Interviewer: The target is a bacterial metallopeptidase family protein: MEREEFDLIVEQCWNELPEEWKKELEEANISYEIIDLATNEIAAKAGTSPWNLLGLFSGVPKTVRHKGFEPMAFPDRITVFRLPIMSRVFDIENLRKTIKHVLYHEIGHYFGLSEDELRQAQGDPL

The starting binder is a nanobody, numbered sequentially along its chain: DVQLVESGGGVVQPGGSLRLSCVASGYTLSRFLMGWYRQAPGKEREKVAHITMRGGTSYADSAKGRFTISRDESKNTVYLQMNSLRPEDTAAYYCRALSFPEPSIYWGQGTLVTVSS

This is the structural model for those sequences.
């Protein structure tokens, strides 16, 4: 699947998120981005390899931001990794399910849930 | 059925302090992203602060350095400590709970804060 078609599907999945969450994310200036593959450094920081990292919530801890500190870190983002996702799915229905699951998982980190708590809340790991 | 009840509003002089409380019933606070919002007459409702399920906090620019959000799980209560109050802080203050992974939103009825000399 070409990059442009993948990007449109992610946009559709984002628009289908619950309005309550979309408003919350907008207030926090959190958007999504699509990257083909994580760097080795990013994936290692997430405890995995680039081809195993499907999504990422990256952000500055809220207490640091409250102190008026402006770190060199980028704004809070939800990242969707195209190539790892595409390597696991072969049809549009499963692609949409996978992308939605990735988005929900990363939003759960915004709410403050740990990896283990997300598995309990959602039931099925990626 | 989650219910949120705010209290602690009132009339205070500029430079004064108030502490707002939001008591939740029906579910524990650990299942919500809790927030304080306010709406002044003729203005849009705006977020003042939020606290995540793990205690991470975030503040609007207008509140930074003056307001502190906190929670007490044992009392199922979220607080907003408001210091150095100004006339422009006059508003109705609302508590809000937002859930995950099922998207539910709950609002309190609000508590009025008036800052005037």
């Amino acid at each position: 699947m070409e990059r442009e078609e993948f990007d449109l599907i992610v946009e559709q999945c984002w628009n289908e998120l619950p309005e309550e969450w979309k408003k919350e994310l907008e207030e926090a200036n959190i958007s999504y981005e699509i990257i083909d593959l994580a760097t080795n450094e990013i994936a290692a920081k997430a405890g995995t390899s680039p081809w195993n990292l499907l999504g990422l919530f990256s952000g500055v801890p809220k207490t640091v931001r409250h102190k008026g500190f402006e770190p060199m870190a980028f704004p809070d983002r939800i990242t969707v990794f195209r190539l790892p996702i595409m390597s696991r799915v072969f049809d549009i229905e499963n692609l949409r399910k996978t992308i939605k699951h990735v988005l929900y998982h990363e939003i759960g980190h915004y709410f403050g849930l740990s990896e283990d708590e997300l598995r309990q809340a959602q039931g099925d790991p990626l | 059925d989650v219910q949120l009840v705010e209290s602690g509003g009132g009339v205070v002089q500029p430079g004064g302090s108030l502490r707002l409380s939001c008591v939740a019933s029906g579910y524990t606070l650990s299942r919500f992203l809790m927030g304080w919002y306010r709406q002044a007459p003729g203005k849009e409702r705006e977020k003042v602060a939020h606290i995540t399920m793990r205690g991470g906090t975030s503040y609007a620019d207008s509140a930074k350095g003056r307001f502190t959000i906190s929670r007490d799980e044992s009392k199922n209560t979220v607080y907003l400590q408001m210091n150095s109050l100004r006339p422009e802080d006059t508003a109705a203050y609302y508590c809000r709970a937002l859930s995950f992974p099922e998207p539910s939103i709950y609002w309190g009825q609000g508590t009025l804060v008036t800052v005037s000399s």

All structures and binding effects here are computed predictions, not measurements.

Evaluate T52->Y + R54->E + I105->R: better binder, worse binder, or equivalent?

Designer: A far worse binder, by prediction. In the starting design, our current lead, CDR2 residue T52 rests against target F111, while binder R54 touches target G112 and forms a salt bridge with E117. In CDR3, I105 meets target E20. The variant cannot be placed reliably. Reversing the charge at 54 might repel E117, but the three effects cannot be separated.

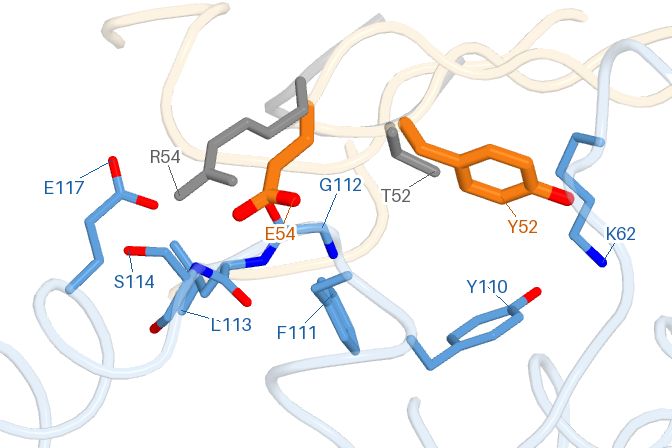
T52->Y + R54->E overlaid on the lead's pose near target F111, G112 and E117, with old side chains gray, new ones orange and target residues blue. These views use one predicted model apiece and draw its polar contacts as dashes; only those that persist from model to model count as bonds in the text.

Interviewer: What is the net effect of I105->A?

Designer: Essentially none is predicted, so the lead stays. Alanine touches target E20 just as isoleucine does, suggesting that the extra carbons contribute little.

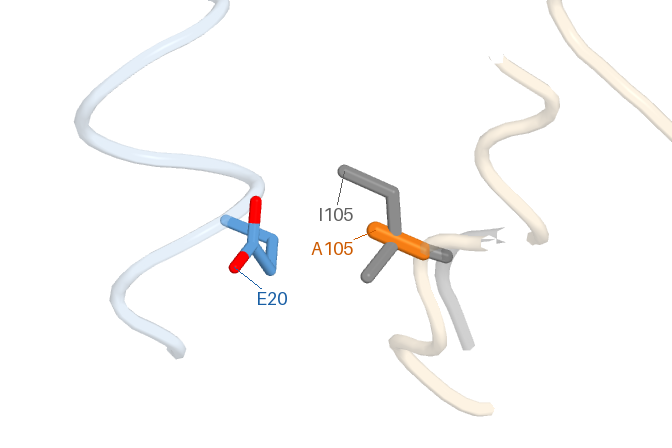
I105->A beside target E20.

Interviewer: How does S58->E + S99->I + P101->V affect binding strength?

Designer: Predicted strength drops sharply. In the lead, CDR2 residue S58 touches target K62. In CDR3, the backbone of S99 hydrogen-bonds to target W21, and P101 lies against target A121. No dependable pose emerges for the variant. Losing proline may loosen the loop, though any of the three could be responsible.

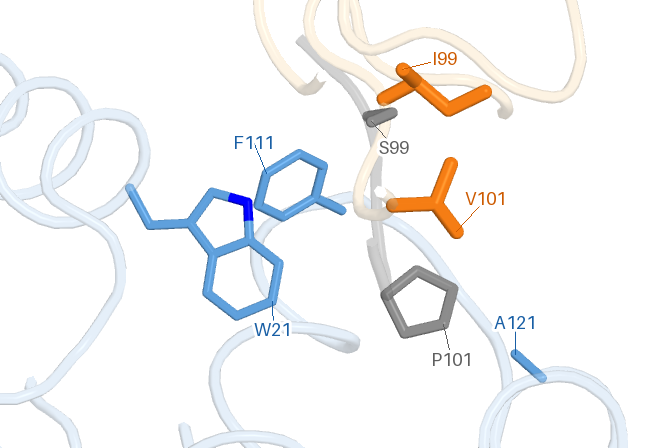
S99->I + P101->V overlaid on the lead's pose, with target W21, F111 and A121.

Interviewer: Does M53->I favor binding or disfavor it?

Designer: Neither, the prediction suggests, and the lead is unchanged. Both versions of this CDR2 residue contact target F111 and L113 and make a backbone-to-backbone hydrogen bond with F111. One hydrophobic side chain apparently substitutes for the other.

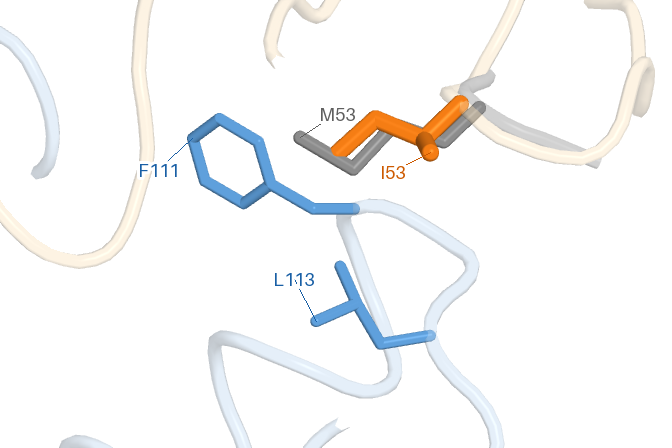
M53->I beside target F111 and L113.

Interviewer: Does S58->D weaken binding?

Designer: Yes, the predicted loss is large. Serine touches target K62, so aspartate might seem a natural partner for that positive charge, yet the variant has no reliable placement. The contacts do not explain why.

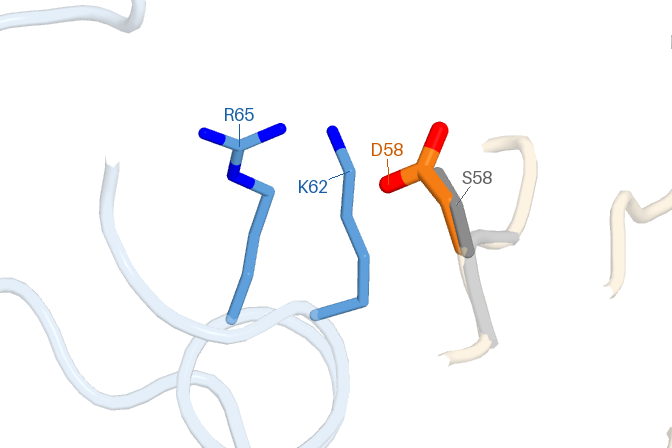
S58->D overlaid on the lead's pose, near target K62 and R65.

Interviewer: Is the I105->N variant better, worse, or equivalent?

Designer: It is predicted to be worse. Asparagine keeps the contact with target E20. Since alanine is tolerated, lost bulk is an unlikely cause. A polar amide may simply suit this spot less well than a nonpolar group.

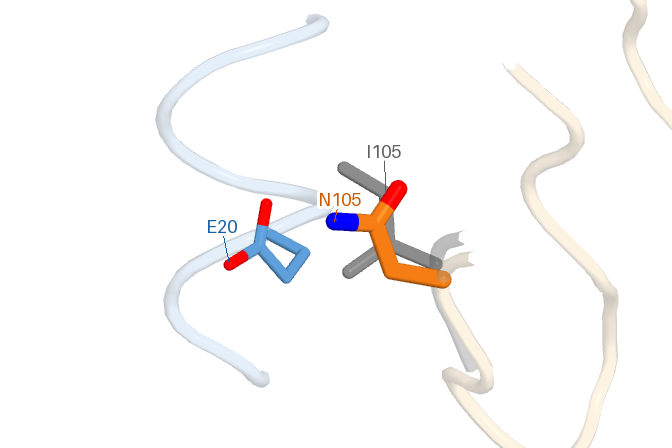
I105->N beside target E20.

Interviewer: What is the net effect of T52->H?

Designer: A large loss in predicted binding. Threonine sits against target F111, whereas the histidine variant finds no convincing pose. Its ring may need more room than this part of the interface offers.

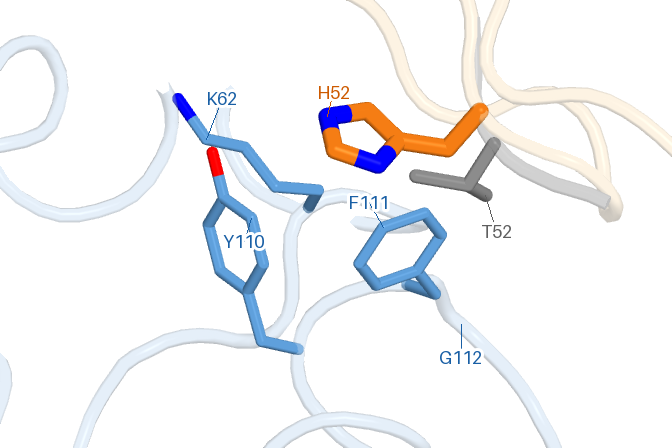
T52->H near target Y110, F111 and G112.

Interviewer: What does S58->T do to binding strength?

Designer: Computed strength falls steeply. Threonine keeps the hydroxyl and adds just a methyl group, yet it loses steady contact with target K62. The salt bridge between binder R54 and target E117 also disappears. Together with the aspartate result, this suggests that position 58 tolerates little beyond serine's size and shape.

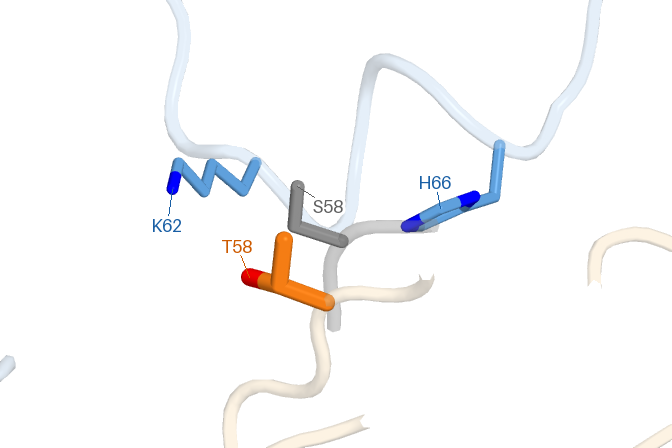
S58->T near target K62 and H66.

Interviewer: Does M53->F + T57->D + P103->Y favor binding or disfavor it?

Designer: It strongly disfavors it in the model. In the lead, M53 contacts target F111 and L113, T57 in CDR2 grazes target K62 and T63, and P103 in CDR3 rests on target P18 and W21. The variant's placement is uncertain. Two new aromatic rings could crowd the interface, but the added charge may also matter.

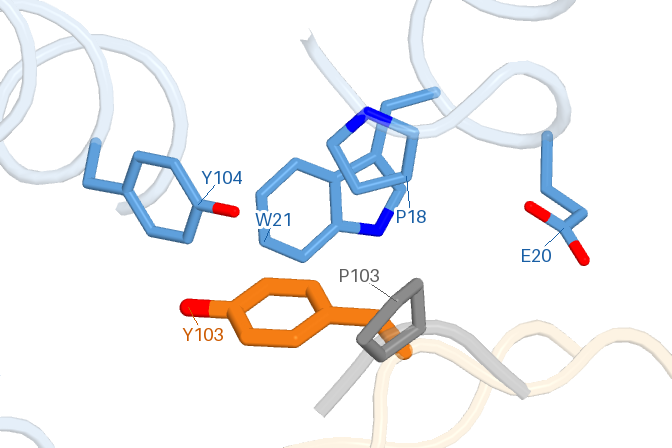
P103->Y overlaid on the lead's pose, near target P18, W21 and Y104.

Interviewer: Does L98->Y + S99->N + I105->R weaken binding?

Designer: Yes, it is expected to weaken it greatly. All three sit in CDR3. L98 nestles among target E20, W21, E24 and F111, S99 bonds through its backbone to W21, and I105 touches E20. Tyrosine may be too large for leucine's space, but without a trustworthy pose or separate mutations, that remains a guess.

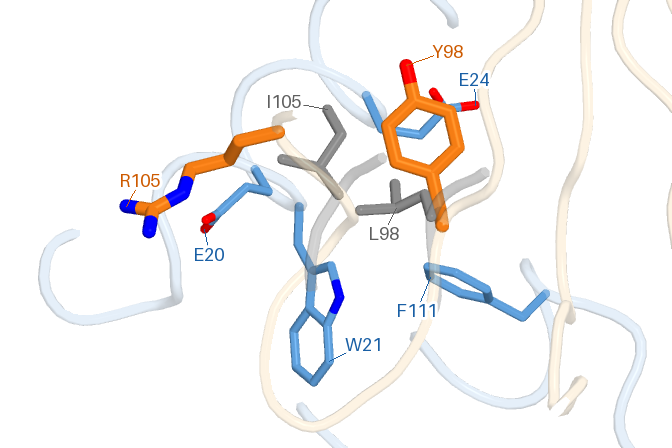
L98->Y + I105->R overlaid on the lead's pose, with target E20, W21, E24 and F111.

Interviewer: Evaluate R54->Y + Y59->H + P101->V: better, worse, or equivalent?

Designer: Far worse, as modelled, with no settled pose. The mutations remove the arginine that pairs with target E117 and the proline that meets target A121. Binder Y59, in CDR2, has no consistent target contact to lose. P101->V appears in another poor variant too, but neither isolates it.

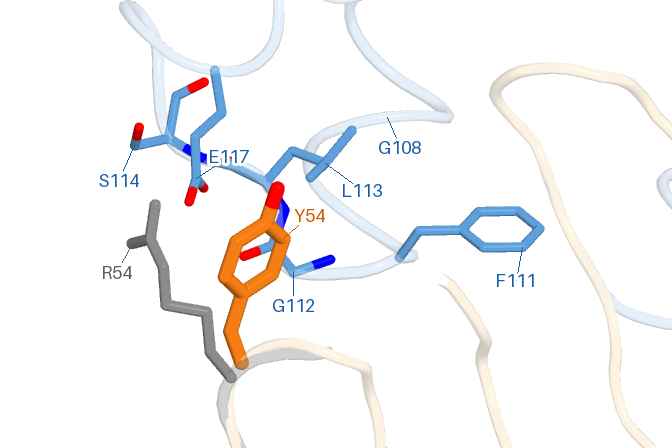
R54->Y overlaid on the lead's pose, near target G112, S114 and E117.

Interviewer: What is the net effect of M53->E + G56->Y + Y59->T?

Designer: A heavy predicted loss. Of these CDR2 residues, M53 lies against target F111 and L113, G56 brushes target K62, and Y59 makes no lasting contact. The variant cannot be positioned with confidence. Putting a charge against two hydrophobic residues is plausibly costly, although the other mutations may contribute.

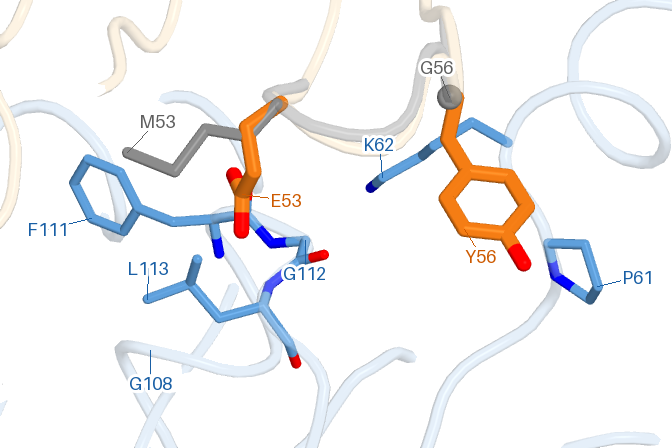
M53->E + G56->Y overlaid on the lead's pose, near target K62, F111 and L113.

Interviewer: Identify the impact of L33->E on binding strength.

Designer: Predicted strength decreases greatly, and no reliable pose remains. This CDR1 leucine touches target E24 and F111. Glutamate would bring a negative charge beside another acid and a nonpolar ring, probably suiting neither.

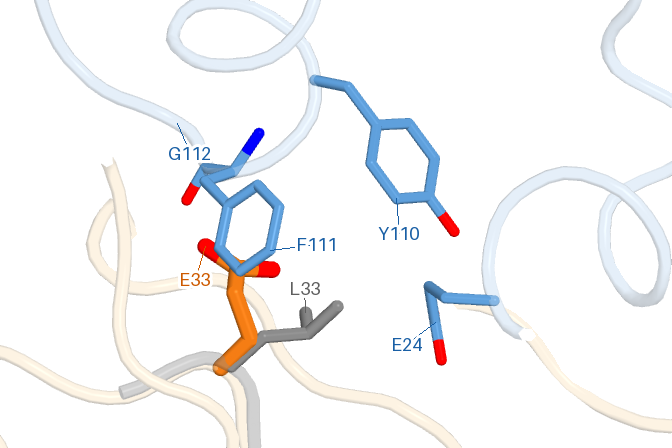
L33->E overlaid on the lead's pose, near target E24, Y110 and F111.

Interviewer: Does T52->Y alone favor binding or disfavor it?

Designer: It is predicted to disfavor it strongly. Threonine's contact with target F111 gives way to an uncertain placement, as with histidine. Both results suggest that a ring is too bulky here. This mutation could also account for the first variant's loss without help from its companions.

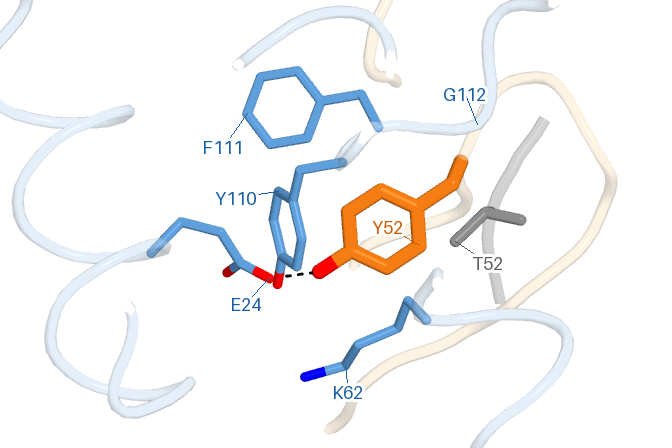
T52->Y near target K62, Y110 and F111.

Interviewer: Does S99->W + F100->M + P103->Y weaken binding?

Designer: Yes, severely, according to the prediction. In the lead's CDR3, F100 fits among target W21, Y104, I107, G108, F111, L113 and L118, while binder S99 and P103 both engage W21. The variant has no dependable pose. Flexible methionine may fill that hydrophobic site less well than a flat ring, but the two bulky additions could also disrupt the loop.

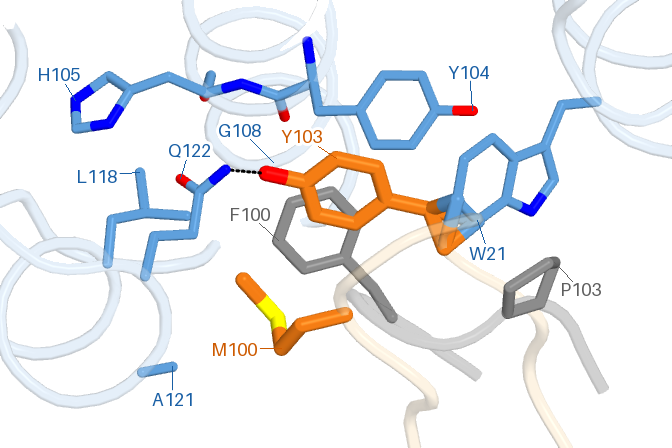
F100->M + P103->Y near target W21, Y104, G108 and L118.

Interviewer: Is S58->Y + Y59->S + P103->I better, worse, or equivalent?

Designer: It is computed to be far worse. Binder S58 normally meets target K62 and binder P103 meets target P18 and W21, while Y59 has no steady partner. The new contacts cannot be established. The single mutations at 58 make that position a suspect, without clearing the others.

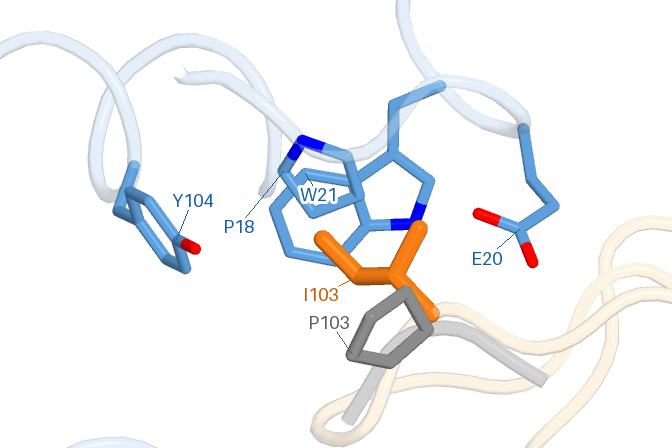
P103->I overlaid on the lead's pose, near target P18, E20 and W21.

Interviewer: What is the net effect of R54->A?

Designer: A net gain in predicted binding, and this variant becomes the current lead. Alanine keeps the contact with target G112 but gives up the salt bridge to E117, so the contacts alone do not explain the gain. Perhaps the bridge fails to repay the cost of immobilizing arginine and stripping water from the charges. Its loss now also looks an unlikely explanation for the S58->T result.

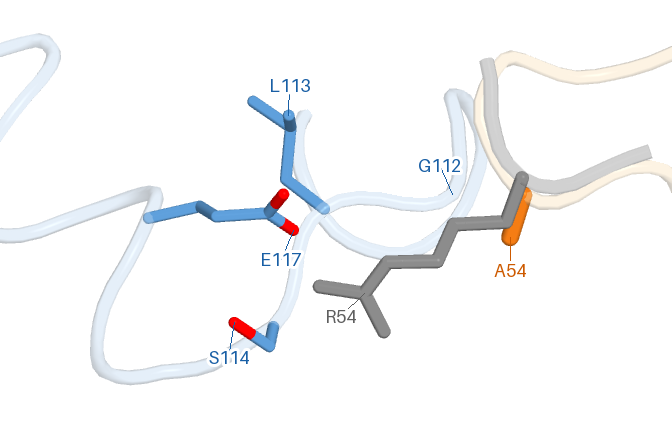
R54->A near target G112 and E117.

Interviewer: On that lead, how does M53->I + G56->S + P103->G affect binding strength?

Designer: Predicted strength increases, and all three mutations join R54->A in the current lead. Binder I53 preserves the backbone hydrogen bond to target F111 and the contacts with F111 and L113. Position 56 has no steady target contact before or after. Where binder P103 rests on target P18 and W21, glycine only skims those residues and E20. Elsewhere, binder P101 gains contact with target Y104, and binder F100 loses contact with target I107.

Glycine may let CDR3 settle differently. M53->I alone is neutral in the starting design, which points toward the other mutations or the combination, but none can take individual credit.

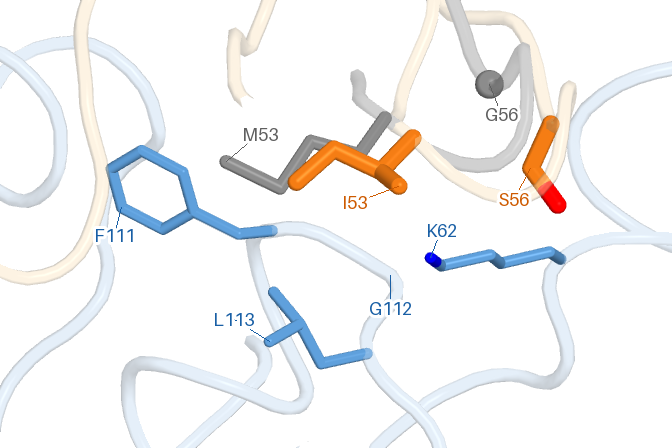
M53->I + G56->S near target K62, F111 and L113.

Interviewer: Which design is best overall?

Designer: The one carrying M53->I + R54->A + G56->S + P103->G, which has a confidently modelled interface and is predicted to bind better than the start: DVQLVESGGGVVQPGGSLRLSCVASGYTLSRFLMGWYRQAPGKEREKVAHITIAGSTSYADSAKGRFTISRDESKNTVYLQMNSLRPEDTAAYYCRALSFPEGSIYWGQGTLVTVSS

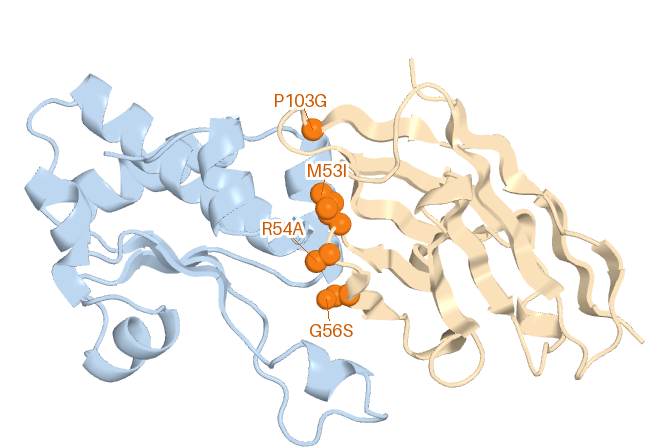
The whole final complex, with the target pale blue, the binder pale orange and side chains that differ from the start as orange spheres.

Interviewer: What does this target want from a binder?

Designer: The predictions favor hydrophobic coverage of the surface around target W21, F111 and L113. The binder supplies an aromatic ring at F100, leucines at 33 and 98, and isoleucine or methionine at 53. Backbone hydrogen bonds link binder 53 to target F111 and binder 99 to target W21.

The target's acidic residues have polar partners. Binder K47 forms salt bridges with target E24 and E27, binder R96 pairs with E24, and binder Y37 hydrogen-bonds to E27. The case for these three rests on modelled contacts alone, and binder L98 and F100 are changed only in combinations.

In CDR2, the predictions favor compact side chains: threonine at 52, alanine at 54 and serine at 58. Serine at 56 and CDR3 glycine at 103 are supported only as part of a combination, while 105 accepts isoleucine or alanine. The changes to avoid are rings at 52, glutamate at 33, asparagine at 105, and even modest substitutions at 58. A nearby opposite charge is not enough to justify a charged side chain: at both 54 and 58, a small neutral residue gives better predicted binding.